User: The target is TusC, a sulfurtransferase complex subunit from Gammaproteobacteria.

Target sequence: MATIAVILTNPPYGNTNASEGVEFALASTNYGHECSVFFVGTGVLQLMANQQPATQKHHAKQLKVMPFYDIEDCYACAASLLKHNISVDTVPIDIHPLTPDELRATLATFDHTVTF

Starting minibinder: SLEARFRRILEGLYAEMRAAMEELVRRGEGDENNVMDVLDEFIDRLAEILEAFEAANGVTSPEGKHRLRLVARPILQQMERLADETIAAHRAQ

Predicted starting complex, target first:
């Protein structure tokens, strides 16, 4: 068993990196790995309420299924949330905002990091 | 068993979702946006049921919680499949 940090840096639109990152996280837990997800930079745009169009609605729902796959530790860069005017109370999943220093320290505890 | 009781509850939830989806289609409202709204509602309800079931049955250990999530995953996958099928049928019209 390895601990994996999946770092999501892309918005839920424009390319498939956001969906690929979530799919990687979900698949990793099926192989017995412990996985946590980190929303950083423009990756915090995945956490916005009222996602449109329907493809972005689908992505938001995939985020909601992560706890059923034992991905309960989800983090977001607090500076990025502030920059994009995203309030923690409006996001569709439970997240732990981290300062940049806390983010660095938390990521250092993982065996592997993968960025999408 | 505890898992079997939980599964039966979730099978009931899925039956409710199927009925909601059928009604949506009957009203001519089976477009992707409406279907995804129904799916979103039922995913939220599944999460609420899981939390309530854990609390009511004293499930506090990581291992016990994991076993209940393993029960939930097939039902969640059925819900996602139902949504996909409904959208595909709508597009074929």
């Amino acid at each position: 068993m390895a601990t994996i940090a999946v770092i999501l840096t892309n918005p839920p639109y424009g390319n498939t990196n956001a969906s690929e990152g979530v799919e990687f996280a979900l698949a990793s837990t099926n192989y017995g790995h412990e996985c946590s997800v980190f929303f950083v930079g423009t990756g915090v745009l995945q956490l916005m309420a009222n996602q449109q169009p329907a493809t972005q609605k689908h992505h938001a729902k995939q985020l909601k299924v992560m706890p059923f796959y034992d991905i309960e530790d989800c983090y977001a860069c607090a500076a990025s949330l502030l920059k994009h005017n995203i309030s923690v109370d409006t996001v569709p999943i439970d997240i732990h905002p981290l300062t940049p220093d806390e983010l660095r320290a938390t990521l250092a505890t993982f065996d592997h990091t993968v960025t999408f | 068993s505890l898992e079997a009781r939980f599964r039966r509850i979730l099978e009931g939830l899925y039956a409710e979702m199927r009925a909601a989806m059928e009604e949506l289609v009957r009203r001519g409202e089976g477009d992707e946006n409406n279907v995804m709204d129904v799916l979103d509602e039922f995913i939220d309800r599944l999460a609420e049921i899981l939390e309530a079931f854990e609390a009511a049955n004293g499930v506090t250990s990581p291992e016990g919680k994991h076993r209940l999530r393993l029960v939930a995953r097939p039902i969640l996958q059925q819900m996602e499949r139902l949504a996909d099928e409904t959208i595909a049928a709508h597009r074929a019209q």

Model: All structures and outcomes here come from computed predictions and may not reflect real binding.

User: If the first trial changes the binder's isoleucine 43 to arginine, alanine 47 to arginine and arginine 73 to aspartate, does it hold on any differently?

Model: Yes, it is predicted to hold far less well, with no reliable placement. The binder's Arg73 originally hydrogen-bonds to the target's Phe68 backbone, rests against Tyr69 and pairs with Asp70. Aspartate could repel Asp70, though any of the three edits may be responsible.

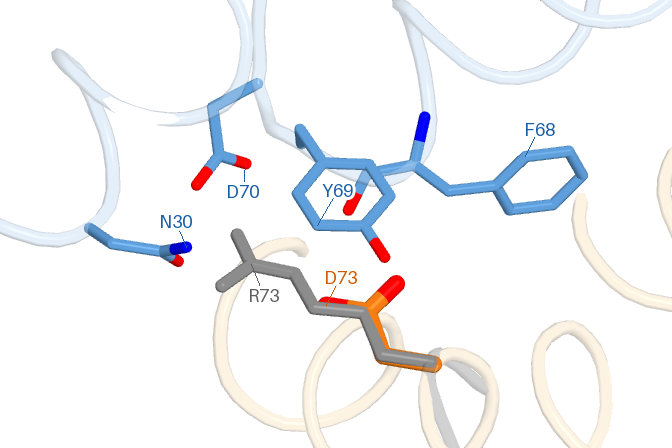
Arginine 73 to aspartate, overlaid on the parent's pose near Phe68, Tyr69 and Asp70, with the old side chain gray, the new orange and target residues blue. Only one of the repeated predictions is pictured each time, with dashes for its possible hydrogen bonds; the description keeps to bonds found in a majority of the models.

User: Does isoleucine 43 to alanine alone compromise recognition?

Model: Yes, predicted recognition suffers badly, and no dependable complex forms. The binder's Ile43 only grazes the target's Lys61, Lys64, Val65 and Phe68, but its bulk probably fills space that alanine leaves empty.

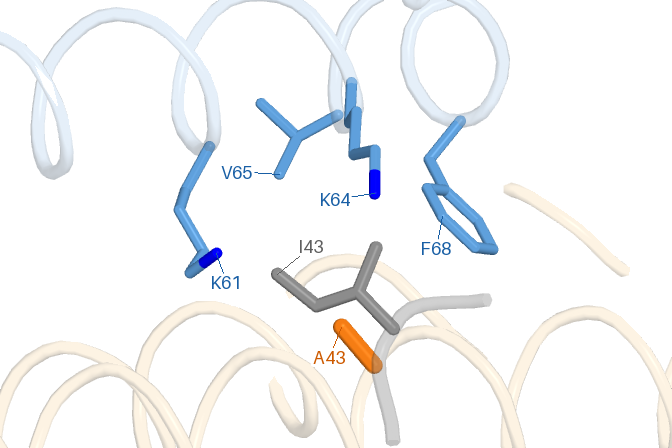
Isoleucine 43 to alanine, with target Lys61, Lys64, Val65 and Phe68.

User: Where does aspartate 40 to glutamate, with alanine 47 to serine and arginine 73 to threonine, stand against the parent sequence?

Model: Far behind in predicted binding, with its position uncertain. Glutamate keeps the charge that pairs with the target's Lys64, and serine stays small. Threonine lacks arginine's reach and charge, making it the likeliest, though unproven, cause.

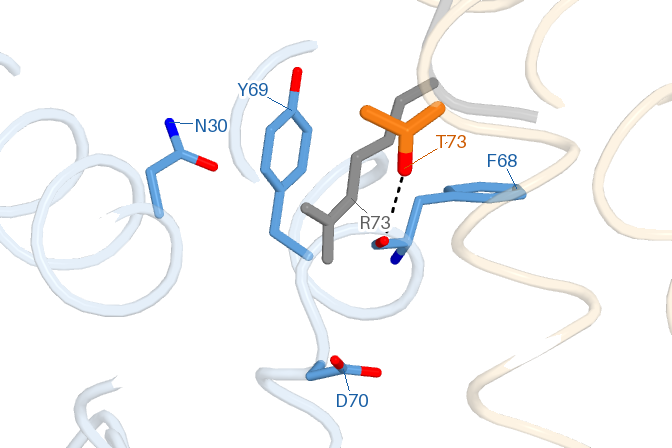
Arginine 73 to threonine, with target Phe68, Tyr69 and Asp70.

User: I'm tempted to drop histidine 66 to lysine. Would I miss a better binder?

Model: No, predicted binding declines. Lysine still touches the target's Asp70 but loses histidine's hydrogen bond, suggesting that geometry matters more here than positive charge.

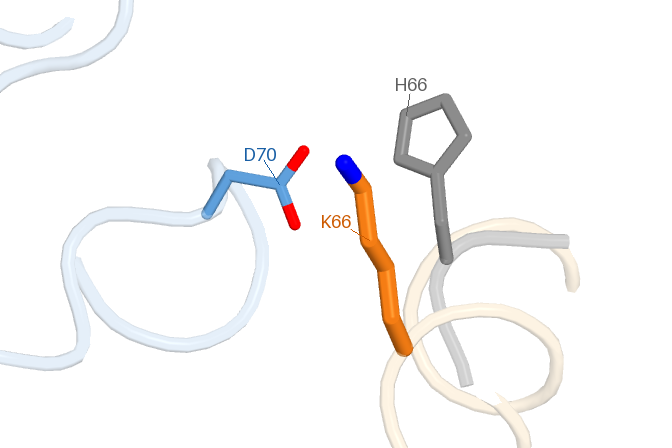
Histidine 66 to lysine, beside target Asp70.

User: With isoleucine 43 to leucine, arginine 69 to glutamate and arginine 73 to lysine, is the binder less sticky?

Model: Yes, much less in the prediction, which cannot settle on a complex. The binder's Arg69 normally hydrogen-bonds to the target's Pro67 backbone, lies against Phe68 and pairs with Glu72. Glutamate would face a like charge, though the two milder edits may also contribute.

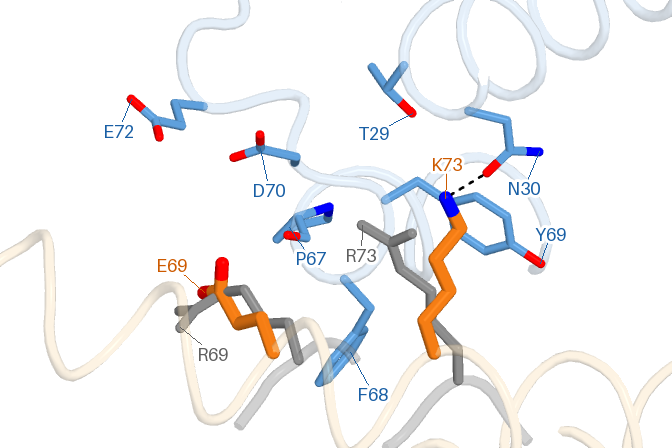
Arginine 73 to lysine and arginine 69 to glutamate, near target Pro67, Phe68, Tyr69, Asp70 and Glu72.

User: If we swap in alanine 47 to lysine, leucine 50 to methionine and alanine 72 to leucine, does the hold change?

Model: Yes, it is predicted to hold better, and this becomes the parent sequence. Both alanines only brush the target's Phe68, whereas all three new side chains pack against it. The binder's Lys47 also forms a salt bridge to the target's Asp94. Fuller burial of the ring and the added charge pair may both help.

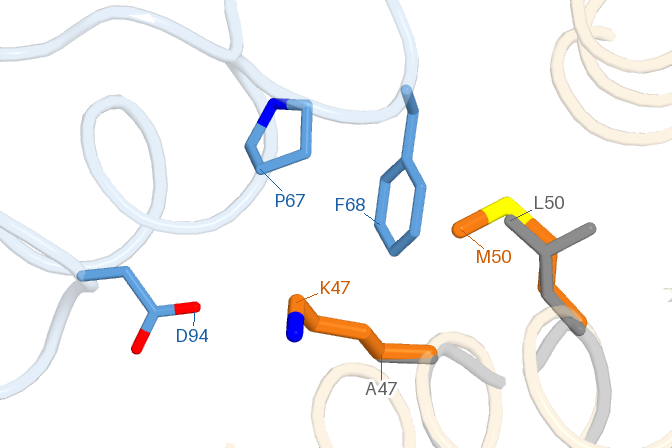
Alanine 47 to lysine and leucine 50 to methionine, with target Pro67, Phe68 and Asp94.

User: Do methionine 36 to serine, leucine 76 to valine and glutamate 80 to proline compromise recognition?

Model: Yes, predicted recognition weakens. Serine trades packing against the target's Lys57 and His58 for hydrogen bonds to Lys61. Valine keeps the target's Val65 but touches Phe68 instead of Tyr69. Proline gives up a salt bridge to Lys61 and may strain the binder's third helix. Their effects cannot be separated.

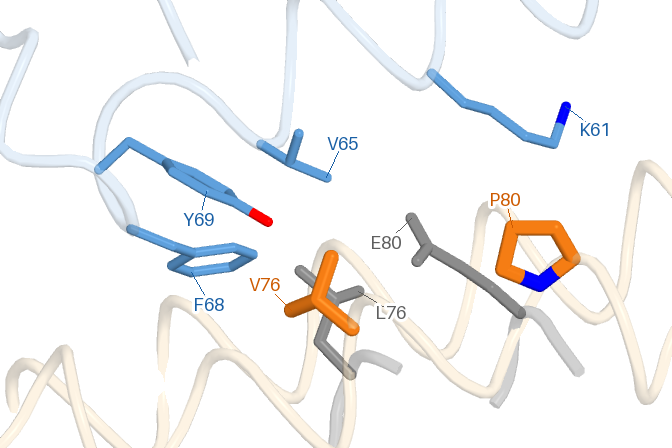
Leucine 76 to valine and glutamate 80 to proline, with target Lys61, Val65, Phe68 and Tyr69.

User: Where does isoleucine 43 to tyrosine stand?

Model: Behind the parent sequence in predicted binding. Isoleucine now nestles against the target's Lys61, Val65 and Phe68. Tyrosine exchanges Phe68 for Lys64, and packing elsewhere with the target's Ala54, Lys57 and Tyr69 disappears. Alanine seems too small here, and tyrosine too bulky.

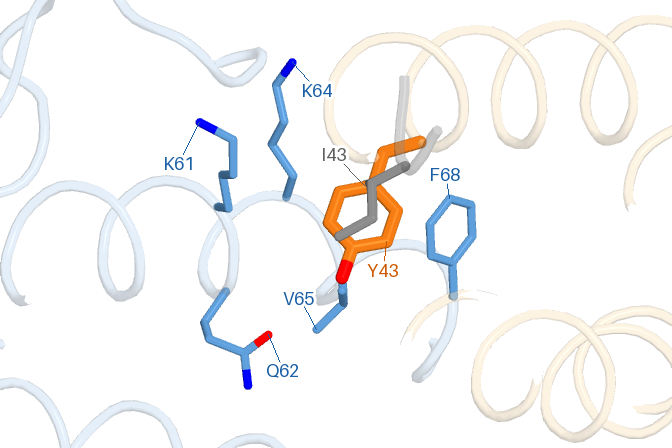
Isoleucine 43 to tyrosine, with target Lys61, Lys64, Val65 and Phe68.

User: Would skipping aspartate 37 to tyrosine, arginine 73 to leucine and glutamate 80 to arginine mean missing a better binder?

Model: No, predicted binding falls sharply, leaving no trustworthy arrangement. These edits remove salt bridges to the target's Lys57, Asp70 and Lys61, respectively, so the cost may be shared.

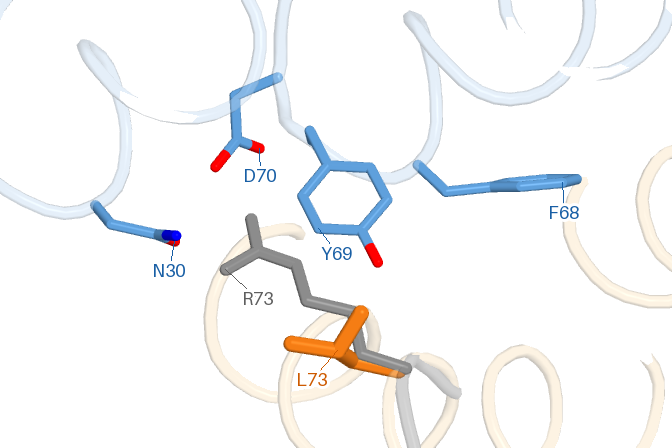
Arginine 73 to leucine, overlaid on the parent's pose near target Phe68, Tyr69 and Asp70.

User: Do glutamate 32 to glutamine, lysine 47 to phenylalanine and glutamate 80 to tryptophan make it less sticky?

Model: Yes, far less by prediction, with no convincing fit. The binder's Glu32 ordinarily touches the target's Ala54. The other two edits replace the partners of the target's Asp94 and Lys61 with large rings, so lost charge pairs or crowding could explain it.

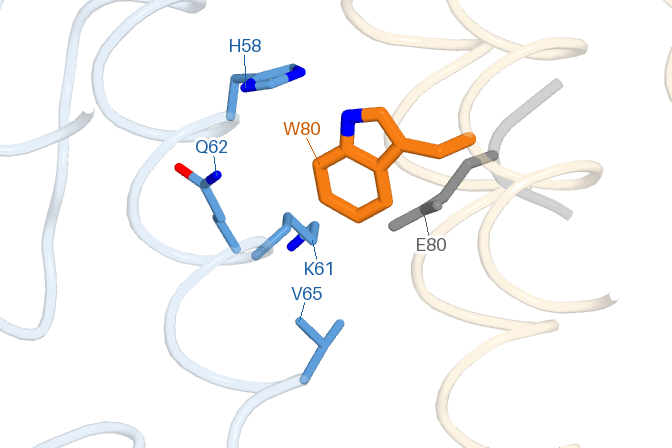
Glutamate 80 to tryptophan, with target His58, Lys61, Gln62 and Val65.

User: With lysine 47 to leucine, alanine 56 to glutamate and leucine 72 to alanine, does it hold on differently?

Model: Yes, the predicted hold is much weaker. The binder's Leu47 still meets the target's Phe68 but cannot pair with Asp94, and its Ala72 scarcely reaches the ring. Binder position 56 makes no lasting contact either way.

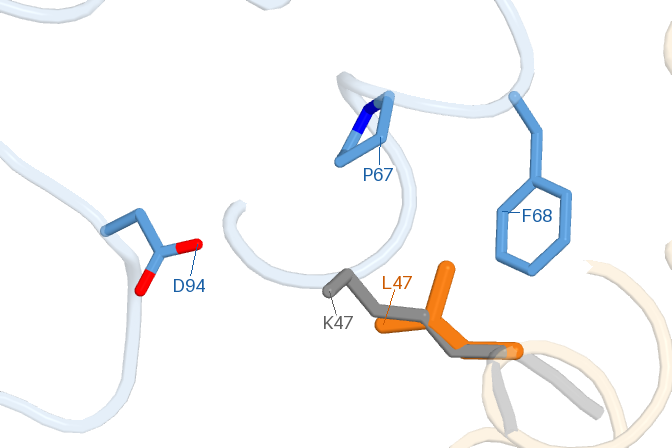
Lysine 47 to leucine, with target Pro67, Phe68 and Asp94.

User: Does leucine 72 to alanine by itself compromise recognition?

Model: No, predicted recognition is about the same. Here alanine still contacts the target's Phe68. The previous decline therefore probably involves the lost Asp94 salt bridge, the new glutamate or the combination. The parent sequence keeps leucine.

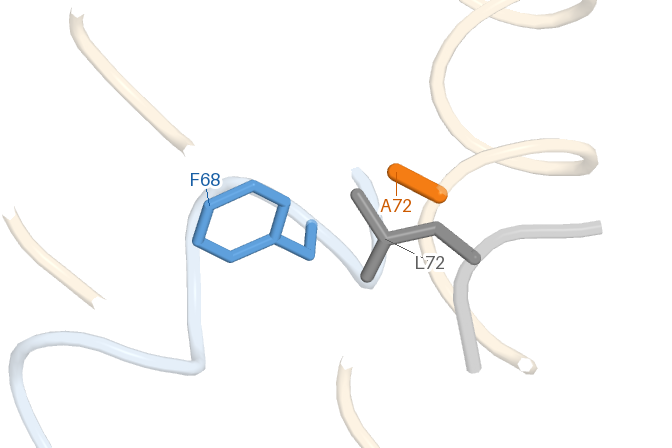
Leucine 72 to alanine, beside target Phe68.

User: Where does histidine 66 to asparagine stand?

Model: Behind the parent sequence, as predicted binding goes. Asparagine hardly reaches the target's Asp70. Like lysine, it loses the hydrogen bond, which suggests histidine has the right reach and orientation.

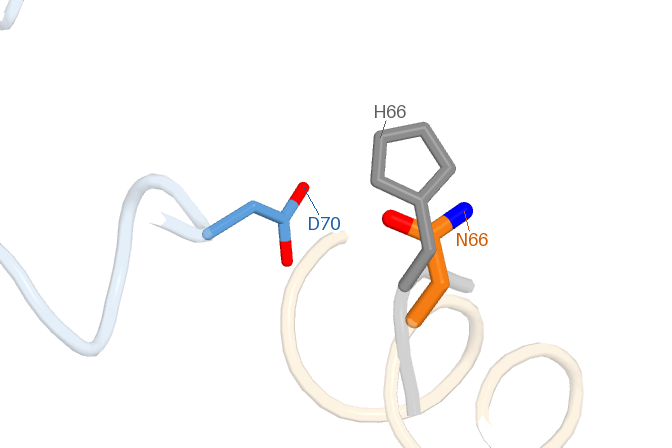
Histidine 66 to asparagine, beside target Asp70.

User: If I set aside glutamate 80 to leucine, do I miss a better binder?

Model: No, binding is expected to decline. Leucine loses the salt bridge to the target's Lys61 and finds no stable contact. The binder's Asp40 picks up that lysine, apparently without compensating.

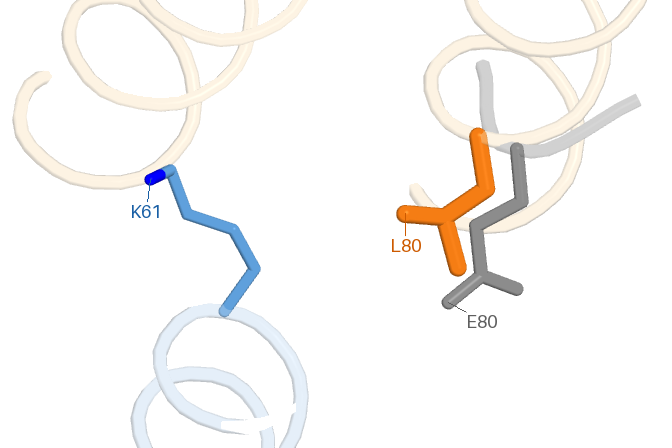
Glutamate 80 to leucine, beside target Lys61.

User: Do isoleucine 43 to tryptophan, histidine 66 to asparagine and arginine 69 to methionine make it less sticky?

Model: Yes, predicted stickiness drops steeply, and placement is unreliable. Asparagine is already unfavorable alone, tryptophan may crowd the site as tyrosine seems to, and methionine cannot reproduce arginine's bonds to the target's Pro67 and Glu72.

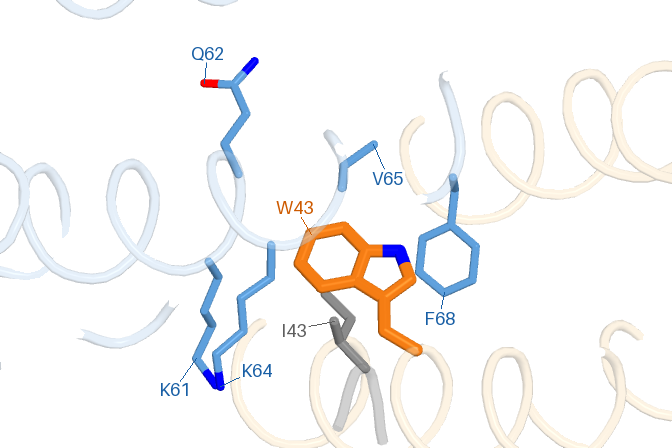
Isoleucine 43 to tryptophan, with target Lys61, Lys64, Val65 and Phe68.

User: Does glutamine 77 to glutamate change the hold?

Model: Not really, the predicted hold is similar, and the edit is not kept. Glutamine only skims the target's Tyr69 and glutamate has no consistent partner, so little seems at stake.

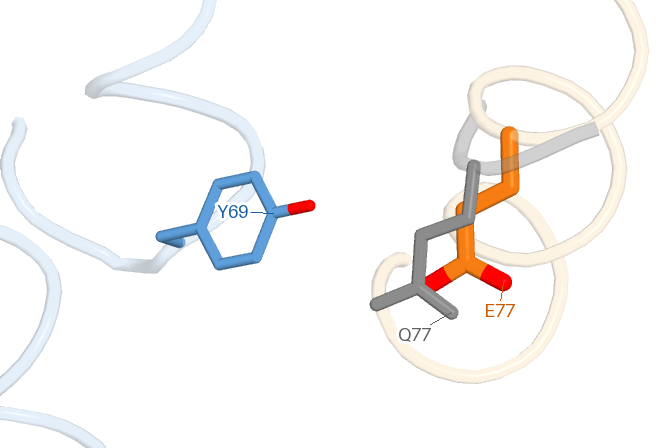
Glutamine 77 to glutamate, beside target Tyr69.

User: Do arginine 69 to methionine, leucine 76 to arginine and aspartate 84 to glutamate compromise recognition?

Model: Yes, severely in the prediction, with no credible docking. Beyond losing Arg69's polar bonds, the binder gains a charge where its Leu76 lies against the target's Val65 and Tyr69. Either could be costly, whereas its Asp84 has no regular target contact.

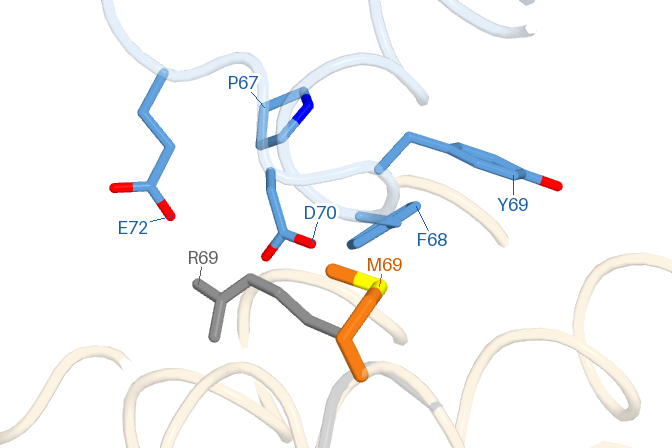
Arginine 69 to methionine, overlaid on the parent's pose near target Pro67, Phe68 and Glu72.

User: Where does aspartate 40 to proline stand?

Model: About level in predicted binding, so the parent sequence stays. Proline replaces a salt bridge to the target's Lys64 with packing against Lys61 and Lys64. That may offset the lost charge and any strain in the binder's second helix.

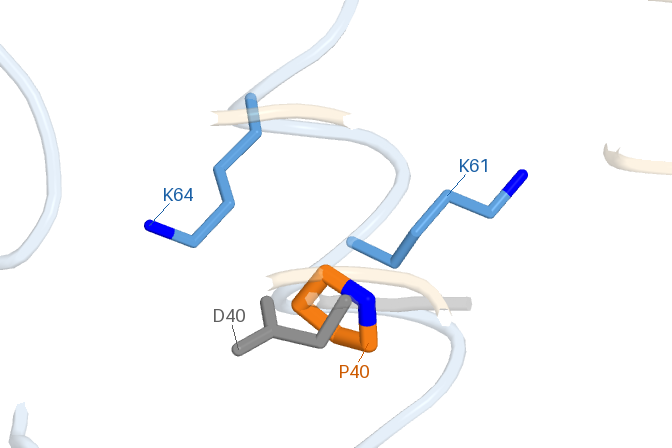
Aspartate 40 to proline, with target Lys61 and Lys64.

User: I'm tempted to drop aspartate 40 to leucine. Would I miss a better binder?

Model: Yes, it is predicted to bind better and becomes the parent sequence. Leucine gives up the salt bridge but sits against the target's Lys57, Ala60, Lys61 and Lys64, while the binder's Asn33 gains a hydrogen bond to Lys57. Lysines have long hydrocarbon stems, which leucine probably covers more fully than proline.

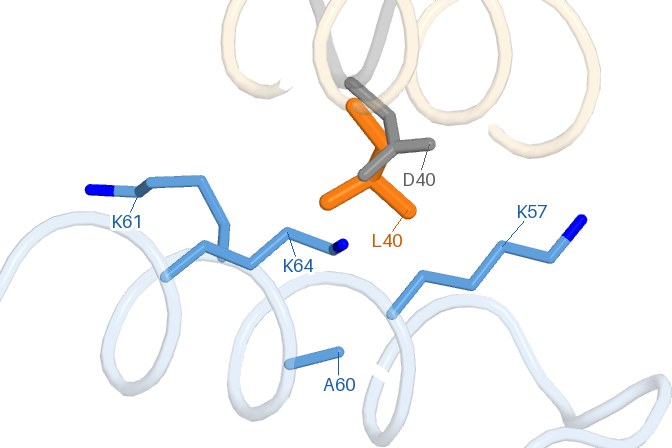
Aspartate 40 to leucine, with target Lys57, Ala60, Lys61 and Lys64.

User: Which design is best overall?

Model: That one, which carries Leu40, Lys47, Met50 and Leu72. It is predicted to bind far better than the start, with a confidently modelled interface.

Final sequence: SLEARFRRILEGLYAEMRAAMEELVRRGEGDENNVMDVLLEFIDRLKEIMEAFEAANGVTSPEGKHRLRLVLRPILQQMERLADETIAAHRAQ

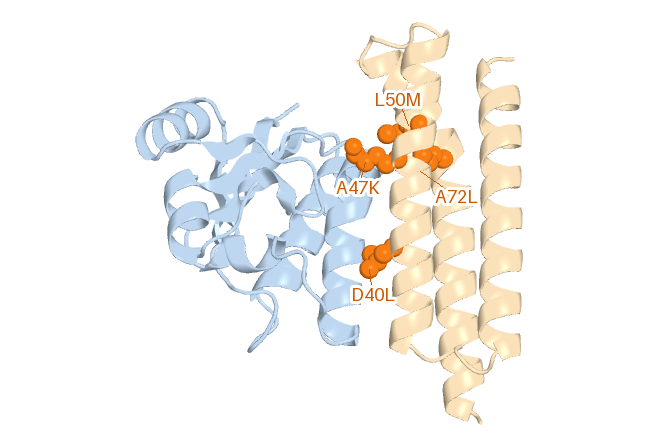
The final complex, with the target pale blue, the binder pale orange and side chains differing from the start as orange spheres.

User: What does this target want from a binder?

Model: The predictions favor nonpolar packing bordered by well-placed polar partners on the binder's second and third helices. Binder Ile43, Leu46, Met50 and Leu76 surround the target's Phe68, while position 72 tolerates alanine. Binder Leu40 covers the target's lysine stems, with Asp37, Asp44 and Glu80 pairing with target Lys57, Lys64 and Lys61, respectively.

Facing the target's acidic residues, the predictions favor binder His66 and Arg73 at Asp70, Arg69 at Glu72, and Lys47 at Asp94, although those arginines and that lysine are only ever changed alongside other edits. They argue against shrinking Ile43 or making it aromatic, losing His66's hydrogen bond, or removing Glu80's charge.